# Minibinder variants against a DUF5067 domain-containing protein from Nosocomiicoccus

Target sequence: MNLKHLLAATAASTLLLTACNQDDSAETEEPIENAETEEAKEAEATEVKVSEDELKDSIEFDGEYGHYVITRIDTIDIPPTDLDKEAAEDAGEEASDSPAVVIEFDFTNKSNSPTSASEAFALDLAVRQFNESGMIPTDNLTLDIPEDSTYHKNVNDASETVQTDESSKAVVAYGPIDSEENDINIQSREDESLLNLLLKFNE

Starting binder: MKTLTEQLRELYRELFRRALEAIKAGRDPEIVVEAEPELFLALQKLAQFVTPYGFEAVLERNERGLLVIVVRRAR

All structures and changes in binding described here are predictions of a computational model, not measurements.

## The two binder helices

The first candidate carries Lys45Phe and Ala47Tyr in helix 2. In the starting design, which serves as the parent, Lys45 lies against target Leu143 and forms a salt bridge with target Asp144, while Ala47 has no stable contact. Computed binding goes down sharply. The model cannot place this binder reliably. Losing the charge pair is a plausible cause, though the bulk of either new ring could also interfere.

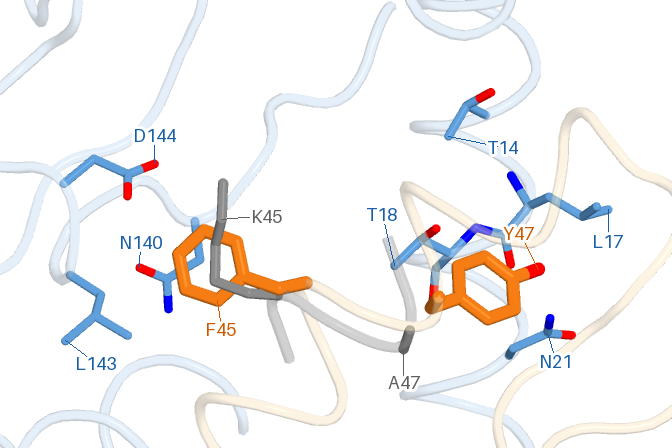
Lys45Phe and Ala47Tyr are laid onto the parent's pose near target Thr18, Leu143 and Asp144, with old side chains gray, new ones orange and target residues blue. Throughout, dashed lines are the polar contacts of just the one model drawn; some don't hold up in repeat predictions, and the text doesn't count them.

The next candidate combines Leu8Asn and Arg13Glu in helix 1 with Arg75Gln at the C-terminus. Leu8 rests on target Leu143, Arg13 grazes target Leu83, and Arg75 has no lasting partner. The set is predicted to improve binding greatly, and this candidate becomes the parent. In a shifted pose, Asn8 still meets target Leu143 and Glu13 settles against target Leu83. Binder Phe16 gains contact with target Glu86 and Ala87, binder Arg17 pairs with that same glutamate, and binder Glu6 no longer sits near the like charge of target Glu147. A better seating of helix 1 probably explains the gain, but no single mutation can be credited.

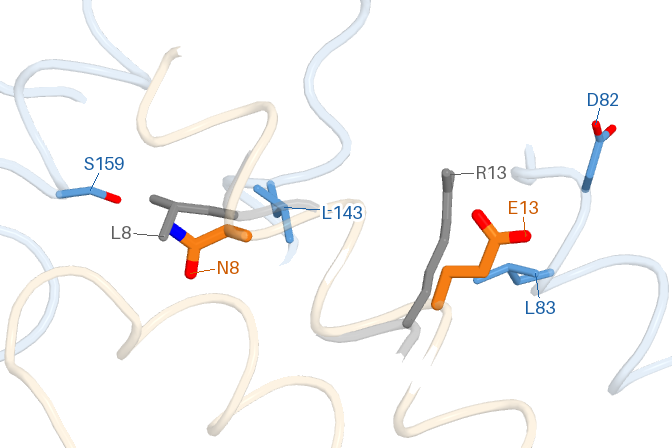
Leu8Asn and Arg13Glu are shown with target Asp82, Leu83, Leu143 and Ser159.

## Contacts around target Asn140 and Leu143

Arg9Leu in helix 1 comes with Pro37Ile in the loop before helix 2. Arg9 touches target Leu143, hydrogen-bonds to the target backbone at Leu143 and Ile145, and pairs with target Glu147. Pro37 sits on target Thr115, its backbone bonded to target Ser116. This candidate ranks far worse, with no dependable pose. Leucine cannot make arginine's polar contacts, and replacing proline may loosen the loop, but the two effects cannot be separated here.

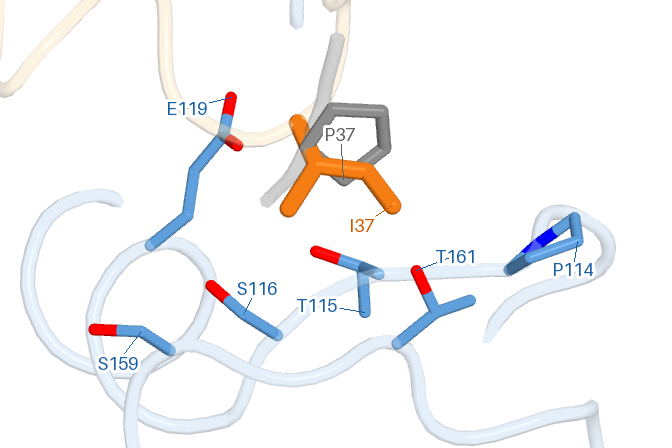
Pro37Ile appears among target Pro114, Thr115, Ser116 and Thr161.

Thr3Asn alters an N-terminal residue that only brushes target Asn156, while Gln44Arg replaces a helix 2 residue that lies against target Asn140 and hydrogen-bonds to it. The pair is computed to be strongly unfavorable. No clear binding arrangement emerges. Since Gln44 has the more substantial contact, the likelier explanation is that a longer, charged arginine fits poorly where two neutral amides meet.

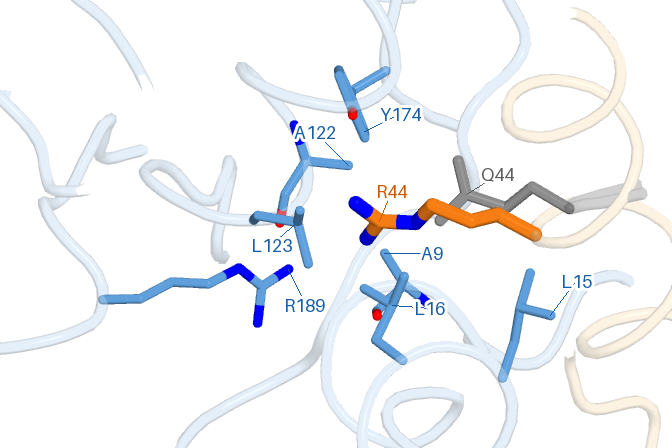
Gln44Arg is overlaid on the parent's pose, with target Leu15, Ala122, Tyr174 and Arg189 drawn.

Another candidate joins Arg9Met, Glu38Asn and Gln48Phe. Arg9 reaches target Leu143, Ile145 and Glu147, and loop residue Glu38 hydrogen-bonds to target Thr161. Gln48, in helix 2, contacts target Asp139 and bonds to the backbone of target Asn140. Computed binding falls steeply, and the binder's position becomes uncertain. Asparagine may be too short at position 38, and phenylalanine at 48 offers no hydrogen bond to a polar patch. Any contribution from Met9 is unresolved.

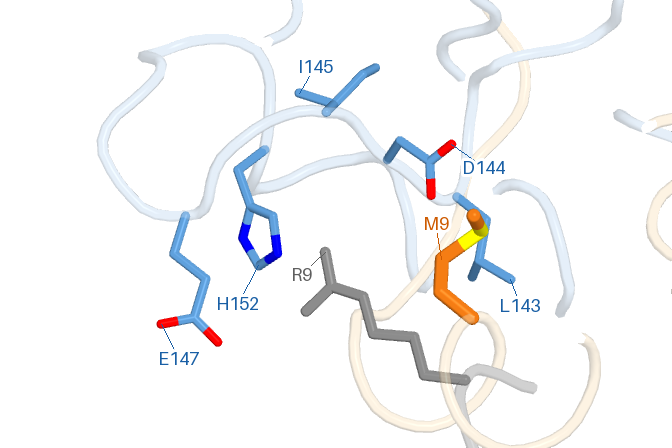
Arg9Met is laid onto the parent's pose beside target Leu143, Ile145 and Glu147.

Arg17Asp and Leu41Ile change both helices. Arg17 forms the salt bridge with target Glu86, and Leu41 nestles among target Ser118, Thr142 and Leu143. Together they are predicted to impair binding severely. Ile41 keeps the same neighbours, but Asp17 puts a negative charge near target Glu86. The pose moves, and binder Lys24 loses target Asp90. Turning attraction into repulsion is the most apparent cause, although the branching of isoleucine could also alter the fit.

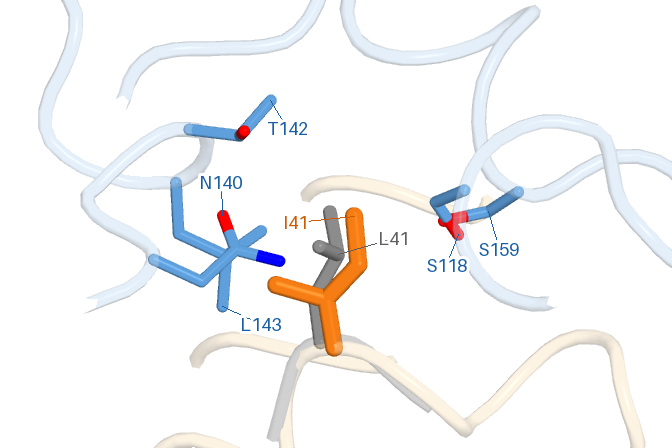
Leu41Ile is shown with target Ser118, Thr142 and Leu143.

## Helix 2 and strand 2

Phe40Lys and Pro52Phe in helix 2 accompany Ala57Leu in strand 2. The Phe40 ring lies against target Leu15, Leu16, Ser118, Glu119 and Ala122. Pro52 has no regular contact, and Ala57 skims target Thr14 and Leu15. The result ranks far below the parent and cannot be placed with confidence. Lysine is probably a poor substitute for a broad nonpolar ring, even with a glutamate nearby, though the other mutations may disturb the binder's fold.

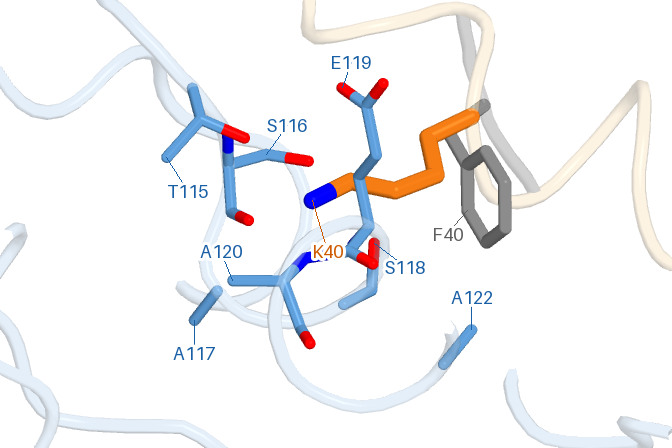
Phe40Lys is superimposed on the parent's pose near target Ser118, Glu119 and Ala122.

Thr3Gln and Leu59Tyr replace residues at the margins: Thr3 lightly touches target Asn156, and Leu59, in strand 2, just reaches target Thr18 and Asn21. Computed binding is essentially unchanged, so the parent stays. Gln3 hydrogen-bonds to target Asn156. Tyr59 lies along target Leu17, Thr18 and Ala19, with hydrogen bonds to target Glu119 and the Thr18 backbone. Meanwhile, binder Thr5 and Arg9 lose bonds to the target backbone, so gains and losses may cancel.

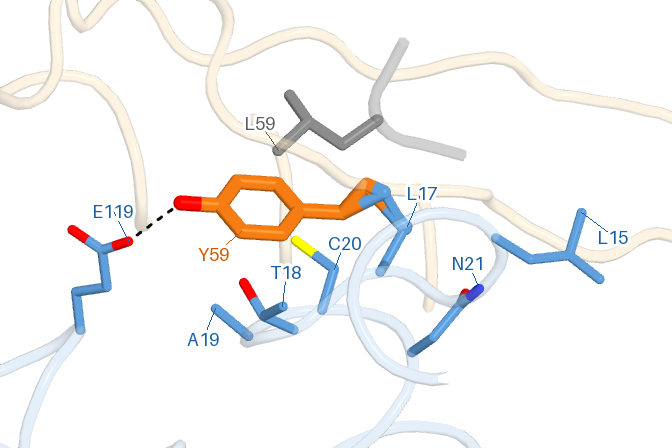
Leu59Tyr appears with target Leu17, Thr18, Ala19 and Glu119.

The following candidate has Thr3Ser, Phe40His and Lys45Asn. Thr3 grazes target Asn156, Phe40 covers the patch around target Ala122, and Lys45 pairs with target Asp144. This combination is computed to be highly unfavorable, and no reliable complex is predicted. Histidine is smaller and more polar than phenylalanine, and asparagine cannot form a salt bridge, so helix 2 plausibly loses support at both sites.

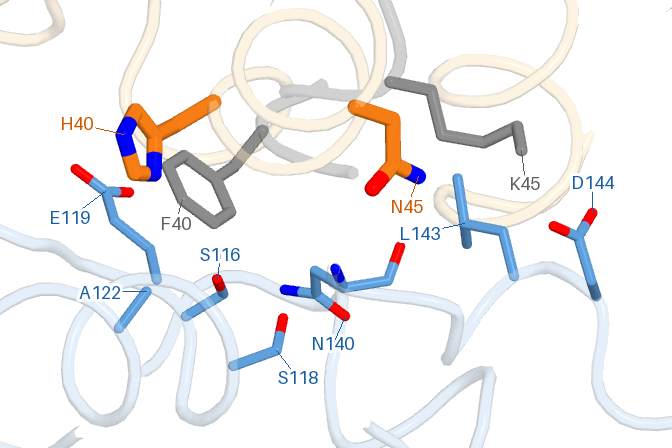
Phe40His and Lys45Asn are shown with target Glu119, Ala122, Leu143 and Asp144.

## The charged side chains of helix 1

Arg17Asp now comes with Lys24Arg and Val58Ile. In the parent, Arg17 pairs with target Glu86, Lys24 touches target Asp90, and strand residue Val58 meets target Thr18. Computed binding drops a long way. Arg24 makes a salt bridge with target Asp90, but in the altered pose Asp17 merely brushes target Leu83 and Ile58 has no stable contact. Both candidates containing Asp17 fare badly, suggesting that the pairing with target Glu86 matters, although neither tests it alone.

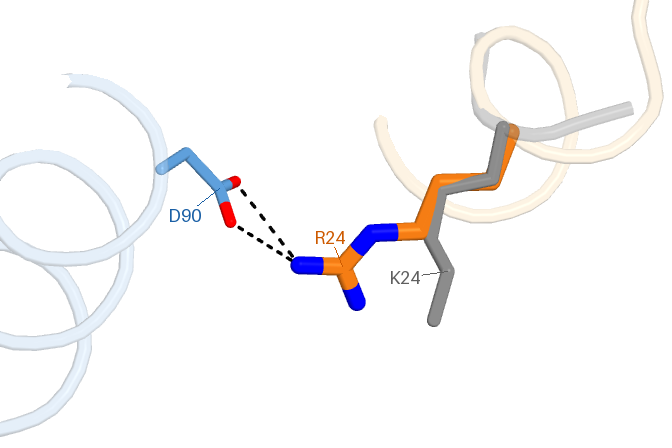
Lys24Arg is shown beside target Asp90, with the parent laid onto the new pose.

Arg9Lys is combined with Ala42Glu and Leu59Phe. Arg9 engages target Glu147 and the nearby backbone, while Ala42 is in glancing contact with target Leu143, and Leu59 with target Thr18 and Asn21. The candidate ranks much worse. Without a trustworthy pose, contacts cannot identify the cause. One possibility is that Glu42 brings an acid too near the target's nonpolar Leu143 and acidic Asp144.

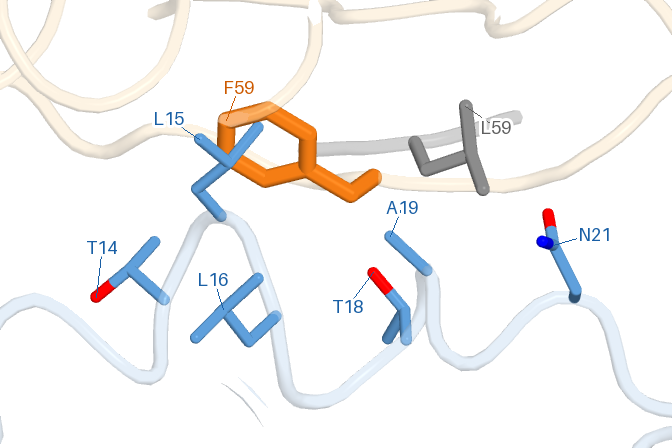
Leu59Phe is overlaid on the parent's pose near target Leu15, Thr18 and Asn21.

## Packing along the helices

Leu4Gln and Tyr12Leu both lie in helix 1. Leu4 leans on target Ser159 and Glu160 and bonds through its backbone to target Asn156, while Tyr12 rests on target Leu83. The mutations are predicted to impair binding greatly. Gln4 keeps the backbone bond but loses target Glu160, and Leu12 still touches target Leu83. As the pose shifts, binder Thr5 loses target Val155 and binder Phe16 loses target Ala87. The original side chains may help set the angle of the whole helix.

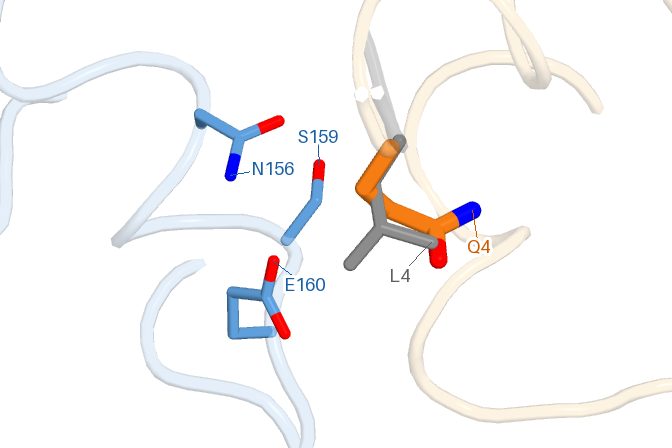
Leu4Gln appears beside target Asn156, Ser159 and Glu160.

Next come Thr5Ser, Phe16Asn and Val58Tyr. Thr5 touches target Val155 and hydrogen-bonds to target Asn156, Phe16 spans target Leu83, Glu86 and Ala87, and Val58 meets target Thr18. Computed binding goes down. In the new pose, Ser5 retains only its backbone bond to target Asn156, Asn16 hardly reaches target Leu83, and Tyr58 lies on target Pro31. The smaller side chains at positions 5 and 16 probably give up useful packing.

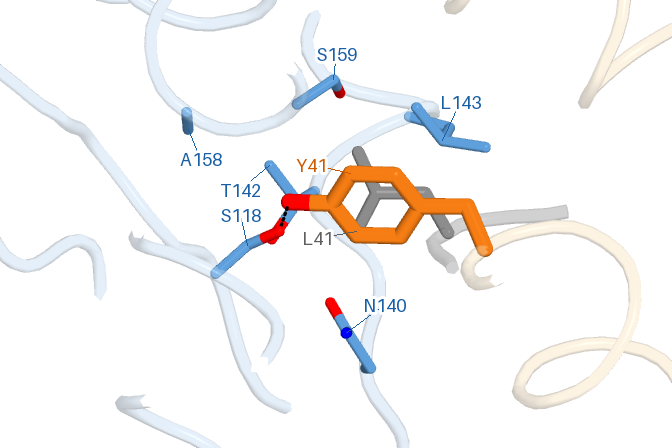
Leu41Tyr is shown with target Ser118, Thr142 and Leu143.

Two candidates are distinct here and should be read in this order: the one carrying Leu41Tyr and Thr51Asp precedes the Thr5Ser candidate just described, and both share the same parent. Leu41 sits among target Ser118, Thr142 and Leu143, while Thr51, further along helix 2, has no lasting contact. This pair is computed to be very unfavorable and yields no settled pose. Tyrosine may be too large for the leucine's site, though aspartate could also weaken the helix.

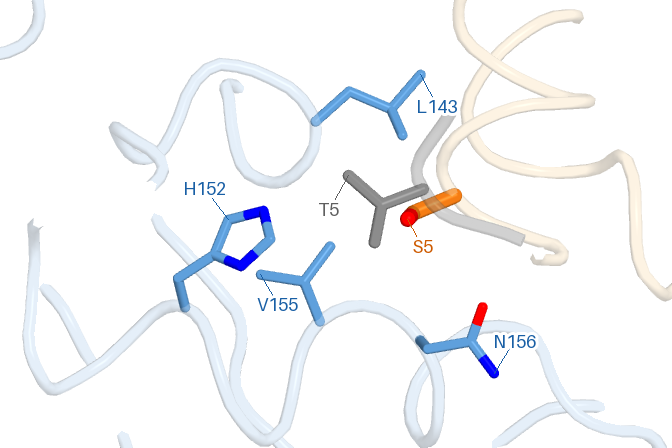
Thr5Ser is shown with target His152, Val155 and Asn156.

Phe16Leu, Leu41Gln and Lys45Met form another candidate. Phe16 covers target Leu83, Glu86 and Ala87, Leu41 and Lys45 both meet target Leu143, and Lys45 also pairs with target Asp144. It ranks far worse, and its placement is unclear. A lost ring, a polar group in a packed site and a missing salt bridge could each contribute.

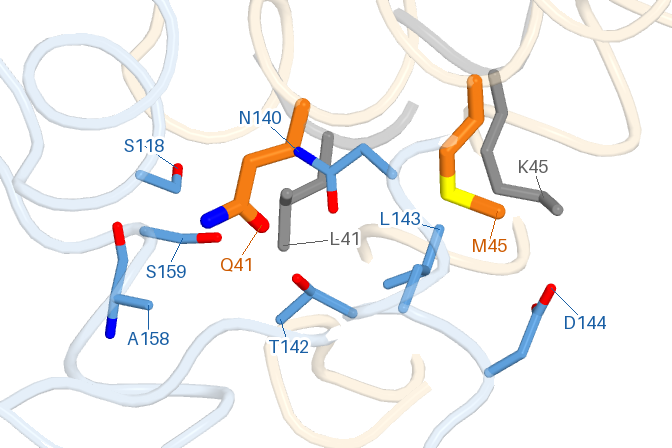
Leu41Gln and Lys45Met are laid onto the parent's pose near target Ser118, Leu143 and Asp144.

## The strands and the edge at target Glu147

Ala57Gly in strand 2 is paired with Val70Glu in strand 3. Ala57 skims target Thr14 and Leu15, and Val70 has no regular partner on the target. The pair is predicted to improve binding, and this candidate becomes the parent. Neither new residue makes a stable target contact. The pose adjusts so that binder Arg61 hydrogen-bonds to target Ser113 and the backbone of target Pro114, while binder Pro37 trades target Thr115 and Ser116 for Thr161. The benefit seems indirect, and the contacts do not show how either mutation produces it.

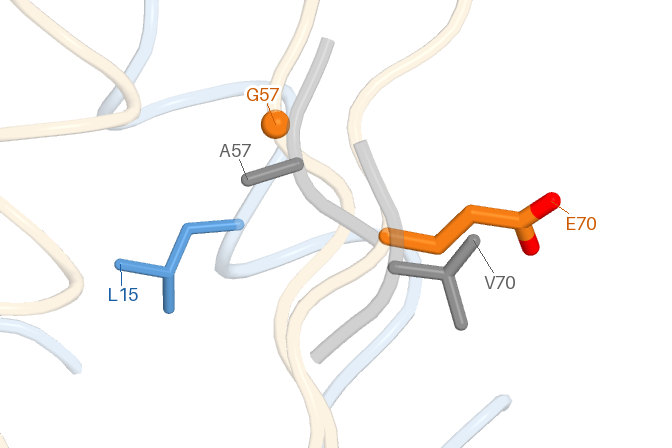
Ala57Gly and Val70Glu are shown with target Leu15.

On this parent, Arg9Met is combined with Ala74Glu. Arg9 lies against target Leu143, bonds to its backbone and pairs with target Glu147, whereas Ala74, near the C-terminus, has no lasting contact. The candidate ranks about level with the parent, which is kept. The pose shifts, Met9 still touches target Leu143, and Glu74 finds no steady partner. A long nonpolar side chain seems sufficient at position 9 here, hinting that the earlier Arg9Met candidate suffers more from Glu38Asn or Gln48Phe, although its parent differs.

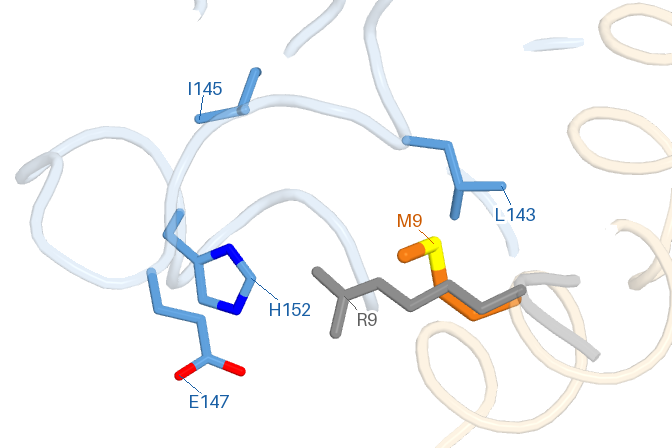
Arg9Met appears with target Leu143, Ile145, Glu147 and His152.

## The interface as a whole

The best design carries Leu8Asn, Arg13Glu, Ala57Gly, Val70Glu and Arg75Gln. It ranks far better than the start, and its interface is predicted with confidence.

Its sequence: MKTLTEQNRELYEELFRRALEAIKAGRDPEIVVEAEPELFLALQKLAQFVTPYGFEGVLERNERGLLVIEVRRAQ

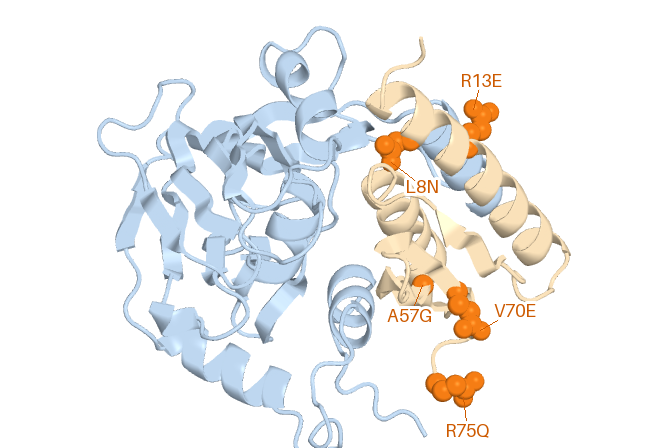
The whole complex shows the target in pale blue and the binder in pale orange, with side chains that differ from the start as orange spheres.

Because every candidate changes several residues, the preferences at each position are inferences. On binder helix 1, the predictions favor Leu4 and Thr5 near target Asn156, aromatic rings at 12 and 16 against target Leu83, and a positive charge at 17 facing target Glu86. Asn8 and Glu13 are favored as part of a set. Position 9 appears to accept arginine or methionine against target Leu143.

On helix 2, the predictions favor a nonpolar ring at 40, leucine at 41, neutral hydrogen-bonding side chains at 44 and 48 beside target Asn140, and a positive charge at 45 for target Asp144. Binder Glu38 and Arg61 add polar contacts from the loop and strand.

The computed results argue against an acid at 17, polar or oversized replacements at 40 and 41, and removal of the charge at 45. They also suggest that added contacts at the margins bring little when others are lost in exchange.